# What a Lycium lectin's tryptophan loop asks of a helical binder

A tryptophan is the most distinctive residue of this site. It sits in a loop of the target, a lectin (isoform X3) from Lycium, beside a histidine, a leucine and a glutamate. Nearby strands add small nonpolar residues, a tyrosine, a lysine and another acid, while a second loop brings an arginine and a lysine. The binder is a 68-residue minibinder that meets this mixed surface mainly with two helices. Every structure here is modelled, and every effect on binding is a computed estimate, not a laboratory result.

Target sequence: MWENFWMDKSGYISPITRRSMFYTCWVDERTKAKCFFLYAKNLHILWSEDSSKWSRPQYKEFPSDQPIQVYEMATVLSLAVGGSFDATKLSRGIEYKVSVVVLLKKFLSGWEFPVQTILVKPDGTKENRSTEDLMEKPKREWIQIQLGTFMIPEEMESITNLEFYVHERKGIKLKMGLVIKGVEISV

Starting binder sequence: KKLSKEQKEIIKKLHKLYESAVKKNSDDDDITDDLAKLYFKVFDKIKNAKDSKEAKSILKKFKKAIKK

The predicted pose of the binder on its target:
Amino acid sequence: MWENFWMDKSGYISPITRRSMFYTCWVDERTKAKCFFLYAKNLHILWSEDSSKWSRPQYKEFPSDQPIQVYEMATVLSLAVGGSFDATKLSRGIEYKVSVVVLLKKFLSGWEFPVQTILVKPDGTKENRSTEDLMEKPKREWIQIQLGTFMIPEEMESITNLEFYVHERKGIKLKMGLVIKGVEISV
Amino acid sequence: KKLSKEQKEIIKKLHKLYESAVKKNSDDDDITDDLAKLYFKVFDKIKNAKDSKEAKSILKKFKKAIKK
Repeated sequence: MWENFWMDKSGYISPITRRSMFYTCWVDERTKAKCFFLYAKNLHILWSEDSSKWSRPQYKEFPSDQPIQVYEMATVLSLAVGGSFDATKLSRGIEYKVSVVVLLKKFLSGWEFPVQTILVKPDGTKENRSTEDLMEKPKREWIQIQLGTFMIPEEMESITNLEFYVHERKGIKLKMGLVIKGVEISV
Repeated sequence: KKLSKEQKEIIKKLHKLYESAVKKNSDDDDITDDLAKLYFKVFDKIKNAKDSKEAKSILKKFKKAIKK
């Protein structure tokens, strides 16, 4: 069973209270890679402190789970989500993928332009992606929008933070219908 | 971390400045990507500022940077 205790004690003060605090971590059984799920509360989200633009409902995957906060969009003009992660916590020699995990509500609207994503890799290089057709993706289920992949070589000494950004800034219509669960760093 | 009332107000101003700047530059992907990265760095610094004076100083620097 996955452990809730700290694998990373720096910067986190609360007890390892289940996954509902800031993140969940686990070891992938096949690869033995250290994997992380960063909940939305760990991210910087434009206007997230304004309850008229974002709400923070509780979510449980299963009834016995500790609840987590997801961020549900009410109405916003622009989407901007950013975060970082200490890549020294990750396993070397293993290819990771980074995805933002979202749910698209039935009444998804205002998404005129593709969502742009940026992944700054531990070697400092960047991967930019454009998510076309957001309106056509499955509704009412958690989906992954992949930002990119990376691998940290065993011998690499200079490791930058992993950084990730998700934004849409070209649209002039109010956006609705996006729910953000968090960011997954896994294999 | 609990944000002070003044930090929240400064962050609100930051959001408005960012949103205006990216809309004005929406046809230039390089500029808007740079704005986004700067915005999030500034956002984090303001949340971690020691007091409201430091937070205001950080906001002023952002304001000048986006005006060029």

Each step tests one or two substitutions in the best design so far.

## 1. Lys37→Arg

Q: Binder Lys37 lies in helix 2. What does Lys37→Arg do?

A: Computed binding goes up, and Arg37 is carried forward. Lys37 packs on target Tyr165, with the like charge of target Lys126 close by. Arg37 keeps Tyr165, adds target Val120 and forms a salt bridge with target Glu163. That pairing of opposite charges probably helps, though Lys126 is still near.

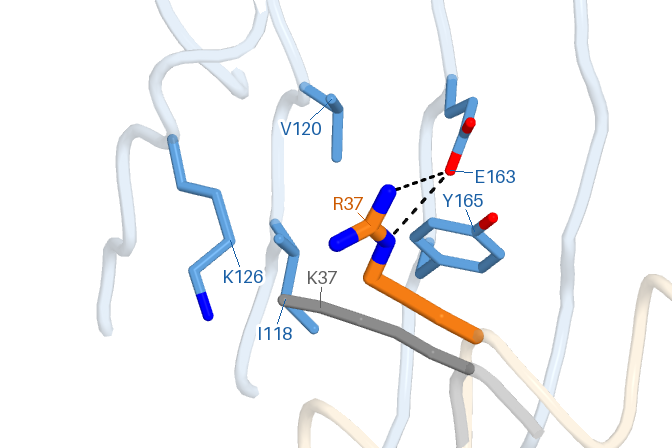
Lys37→Arg, with the old side chain gray, the new one orange and target residues including Val120, Lys126, Glu163 and Tyr165 blue. In every panel, a dashed line is a polar contact in that particular model; the discussion ignores those that don't recur across predictions.

## 2. Phe43→Glu

Q: Binder Phe43 is also in helix 2. What does Phe43→Glu do?

A: This substitution is predicted to destabilize the complex, so Phe43 stays. Phe43 packs on target His44; Glu43 hydrogen-bonds to it instead. Meanwhile binder Asp44 loses its own hydrogen bond to His44, and binder His15 loses one to the backbone of target Trp47. A charged side chain may simply suit this spot less well than a nonpolar one.

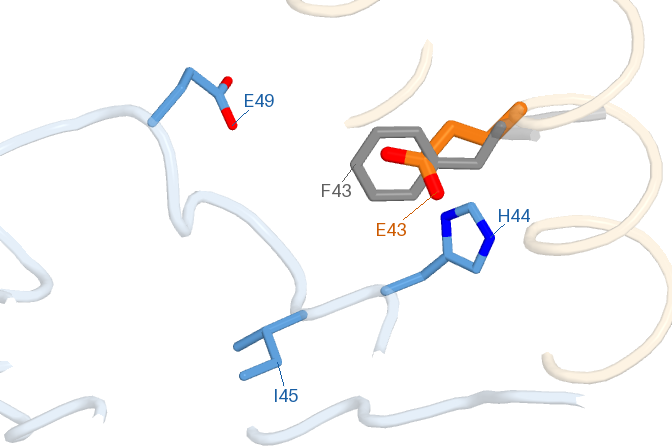
Phe43→Glu, shown with target His44, Ile45 and Glu49.

## 3. Lys16→Asp

Q: Binder Lys16 sits in helix 1. What does Lys16→Asp do, reversing the charge?

A: Computed binding stays about level, and the best design so far keeps Lys16. Both side chains pack on target Trp47. Neither has a charged partner on the target, which may be why the reversal matters so little. Binder Glu19 shifts its contacts from Leu46 and Trp47 towards Leu77 and Ser78 of the target.

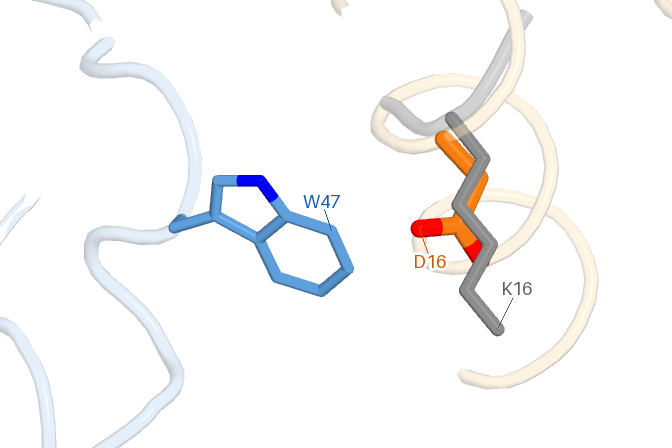
Lys16→Asp, shown with target Trp47.

## 4. Ala36→Leu and Tyr39→Phe

Q: Both positions are in helix 2. What do Ala36→Leu and Tyr39→Phe do together?

A: The pair is predicted to stabilize the complex, and both substitutions are carried forward. Ala36 makes only marginal contact with target Tyr165, whereas Leu36 packs on Tyr165 and His167. At position 39, Tyr and Phe alike pack on target Leu46. The larger nonpolar side chain at 36 is a plausible source of the gain, but the two changes are never separated.

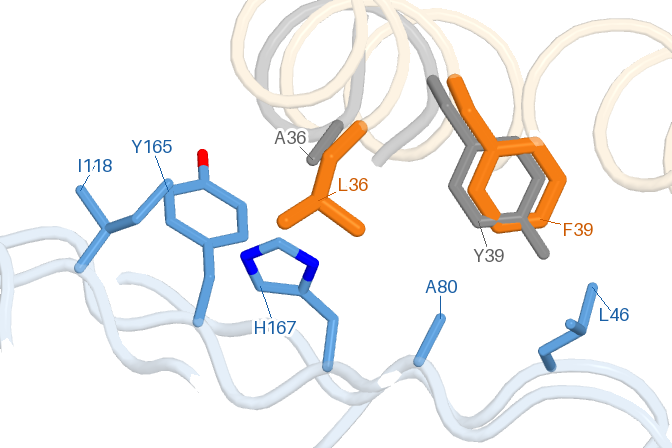
Ala36→Leu and Tyr39→Phe, shown with target Leu46, Ala80, Ile118, Tyr165 and His167.

## 5. Phe40→Leu

Q: Binder Phe40 is in helix 2. What does Phe40→Leu do?

A: Computed binding goes down by a large margin, and Phe40 stays. Phe40 packs on His44, Ala80, Val81, Gly82 and Tyr165 of the target; Leu40 keeps only His44 and Tyr165. The smaller side chain, without an aromatic ring, probably covers too little of this surface. Contacts from Glu19 to target Ser78 disappear too.

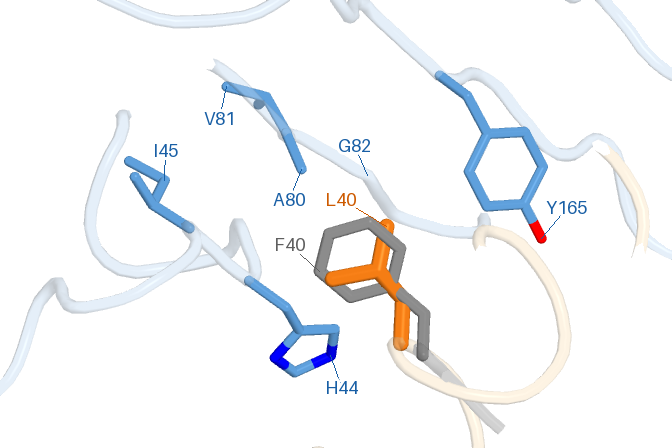
Phe40→Leu, shown with target His44, Ile45, Ala80, Val81, Gly82 and Tyr165.

## 6. Asp29→Gly and Arg37→Met

Q: Both residues belong to helix 2. What do Asp29→Gly and Arg37→Met do together?

A: Predicted binding hardly moves, so neither is adopted. Asp29 loses its salt bridge with target Arg169, and position 37 loses the one with Glu163. Met37 still packs on Tyr165 and now on Lys126. Binder Asp33 gains a salt bridge with Arg169, which may offset some of the loss, but the pair hides each substitution's own effect.

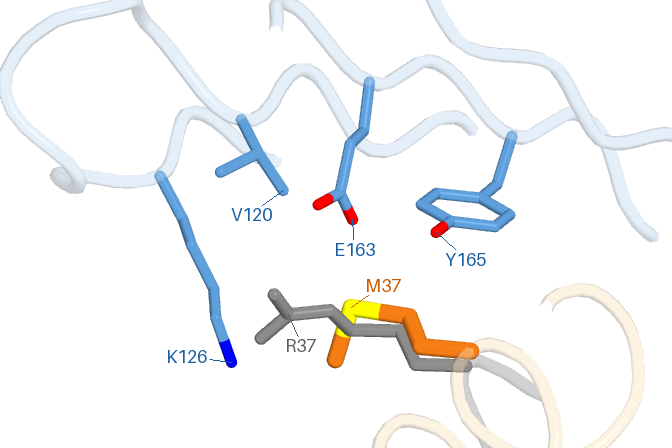
Arg37→Met, shown with target Val120, Lys126, Glu163 and Tyr165.

## 7. Phe40→Trp

Q: Position 40 in helix 2 comes up again. What does Phe40→Trp do?

A: It leaves computed binding essentially unchanged, and Phe40 remains. Trp40 keeps target His44, Ala80 and Tyr165, gives up Val81 and Gly82, and picks up Ile45 and Leu46. Another large aromatic side chain seems able to replace the lost contacts with new ones.

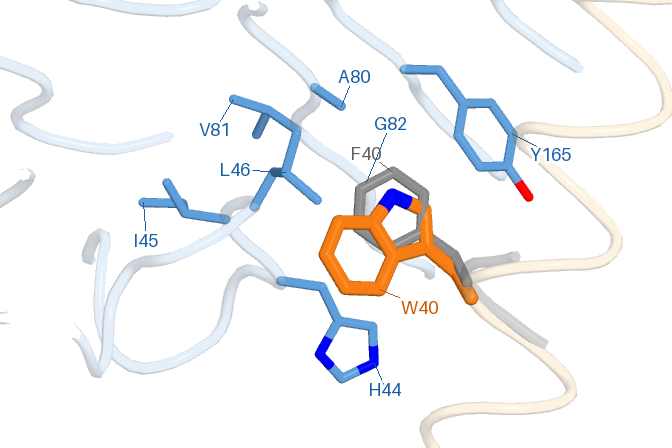
Phe40→Trp, shown with target His44, Ile45, Leu46, Ala80, Val81, Gly82 and Tyr165.

## 8. Glu19→Tyr

Q: Binder Glu19 is in helix 1. What does Glu19→Tyr do?

A: The complex is predicted to be strongly destabilized, so Glu19 stays. Glu19 hydrogen-bonds to target Trp47 and Ser78 and packs on Leu77 and Ser78; Tyr19 keeps only the Leu77 packing. Losing those polar contacts is a likely cost. New salt bridges elsewhere, including one from binder Lys41 to Glu163, do not make up for it.

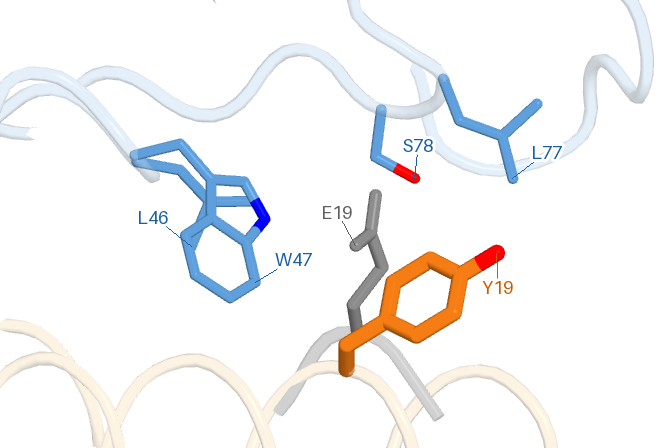
Glu19→Tyr, shown with target Leu46, Trp47, Leu77 and Ser78.

## 9. Arg37→Gln

Q: Position 37 in helix 2 is tested alone. What does Arg37→Gln do?

A: Computed binding falls sharply, and Arg37 stays. Gln37 still packs on target Tyr165 but, being uncharged, cannot keep the salt bridge with Glu163. That loss probably contributes. It cannot be the whole story, because Met37 loses the same bridge without a drop, albeit alongside Asp29→Gly. Glu19 also loses its contacts with Ser78 here.

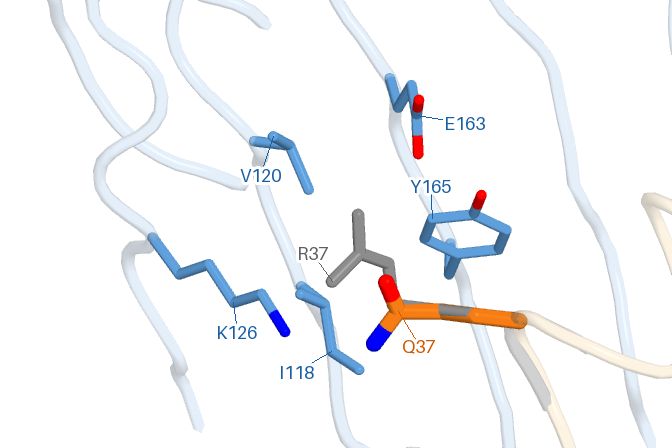
Arg37→Gln, shown with target Ile118, Val120, Lys126, Glu163 and Tyr165.

## 10. Lys12→Val and Glu19→Gln

Q: Both positions are in helix 1. What do Lys12→Val and Glu19→Gln do together?

A: The pair sends computed binding down, and neither is kept. Val12 packs on target Trp47, as Lys12 does. Gln19 keeps a hydrogen bond to Trp47 but loses Leu77 and Ser78. Binder Lys23 also loses contacts with Leu77 and Arg169. The missing Ser78 contacts may matter, as with Tyr19, yet the pair does not isolate either substitution.

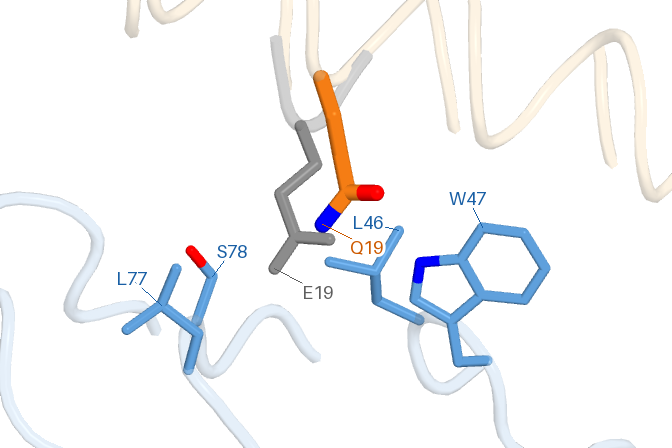
Glu19→Gln, shown with target Leu46, Trp47, Leu77 and Ser78.

## 11. Lys12→Glu and Phe43→Asn

Q: One change falls in helix 1, the other in helix 2. What do Lys12→Glu and Phe43→Asn do together?

A: Computed binding is about the same, so the best design so far is unchanged. Glu12 still packs on target Trp47. Asn43 has no lasting contact with the target, and Asp44 loses its hydrogen bond to His44. The contacts do not explain why these losses cost so little.

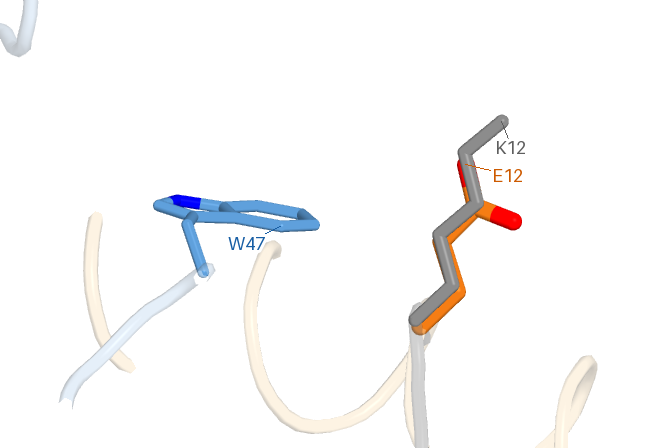
Lys12→Glu, shown with target Trp47.

## 12. His15→Asn

Q: Binder His15 is in helix 1. What does His15→Asn do?

A: This substitution is predicted to stabilize the complex, and Asn15 is carried forward. Both side chains pack on target Leu46 and Trp47, but Asn15 lacks the hydrogen bond His15 makes to the backbone of Trp47. Binder Leu3 newly packs on target Glu49. The contacts give no clear reason for the gain.

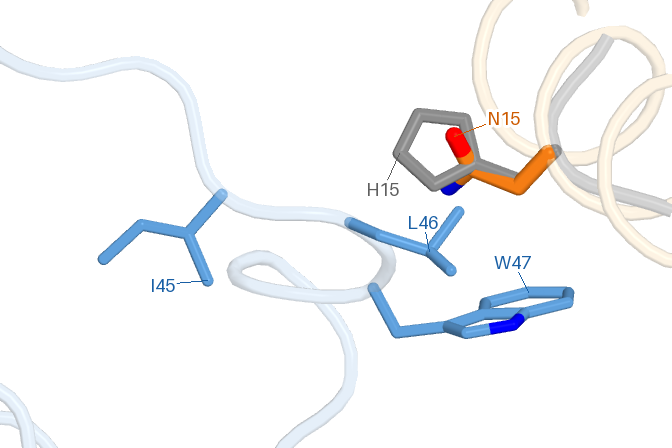
His15→Asn, shown with target Ile45, Leu46 and Trp47.

## 13. Lys16→Leu

Q: Position 16 in helix 1 returns. What does Lys16→Leu do?

A: Computed binding barely changes, and Lys16 stays. Leu16 packs on target Trp47, as Lys16 and Asp16 do. With a positive, a negative and a nonpolar side chain all giving similar results, this position appears tolerant.

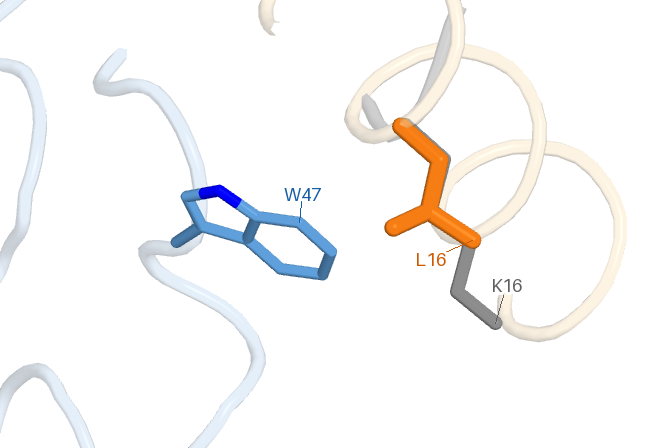
Lys16→Leu, shown with target Trp47.

## 14. Ser26→Asp

Q: Binder Ser26 is in the loop between the helices. What does Ser26→Asp do?

A: The prediction is roughly neutral, so Ser26 remains. The backbone of Ser26 hydrogen-bonds to target Arg169; that bond is lost, and Asp26 only grazes Lys170. The added negative charge forms no salt bridge, which may be why it brings no benefit.

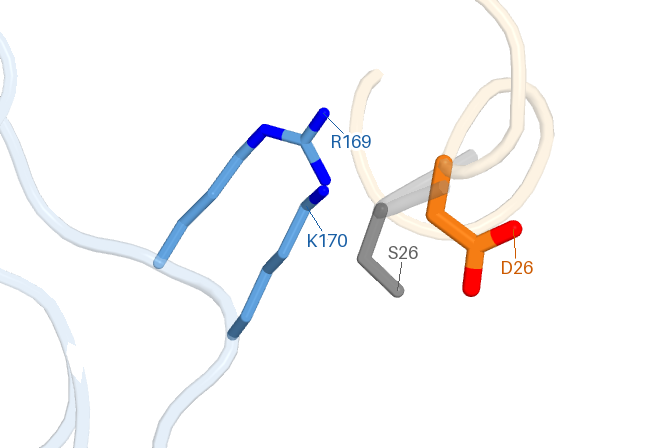
Ser26→Asp, shown with target Arg169 and Lys170.

## 15. Phe43→Leu

Q: Position 43 in helix 2 is tested again. What does Phe43→Leu do?

A: Computed binding goes up, and Leu43 is carried forward. Leu43 still packs on target His44. Nearby, binder Lys47 gains packing and a hydrogen bond to His44, plus a salt bridge with target Glu49. The smaller nonpolar side chain may favor these additions.

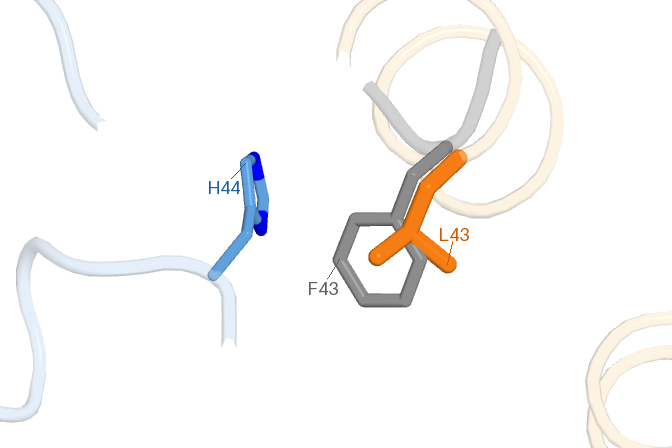
Phe43→Leu, shown with target His44.

## The overall best design

The design from step 15 is the overall best, and is predicted to bind far better than the start. It carries Asn15, Leu36, Arg37, Phe39 and Leu43.

Final binder sequence: KKLSKEQKEIIKKLNKLYESAVKKNSDDDDITDDLLRLFFKVLDKIKNAKDSKEAKSILKKFKKAIKK

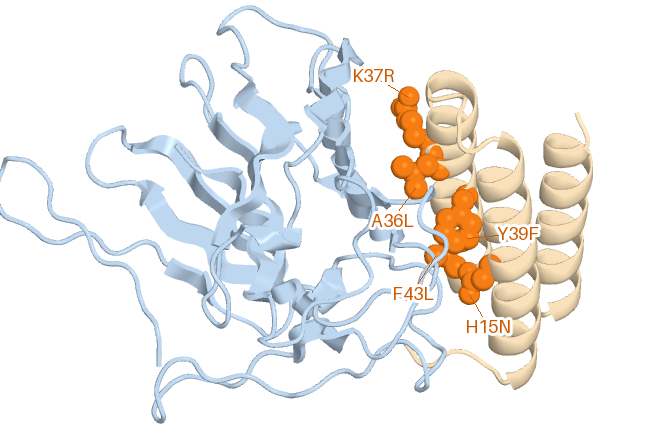
The whole final complex, with the target pale blue, the binder pale orange and side chains that differ from the start as orange spheres.

## What this target wants from a binder

The predictions favor a large aromatic side chain at binder position 40, over target His44, Ala80 and Tyr165: Phe and Trp score alike, while Leu falls far behind. At 37 they favor Arg, which can pair with Glu163. Gln is to be avoided there; Met is unsettled, having been tried only with a second change. At 19 they favor Glu, which reaches Trp47 and Ser78. Tyr is strongly disfavored, and Gln is doubtful because it was tested only in a pair.

Position 43, beside His44, favors a modest nonpolar side chain: Leu over Phe, with Glu to be avoided. At 36, Leu looks useful against Tyr165 and His167, though its gain is shared with Phe39. Asn at 15 is favored over His for reasons the contacts leave open. Position 16, against Trp47, accepts Lys, Asp or Leu, so effort is better spent elsewhere.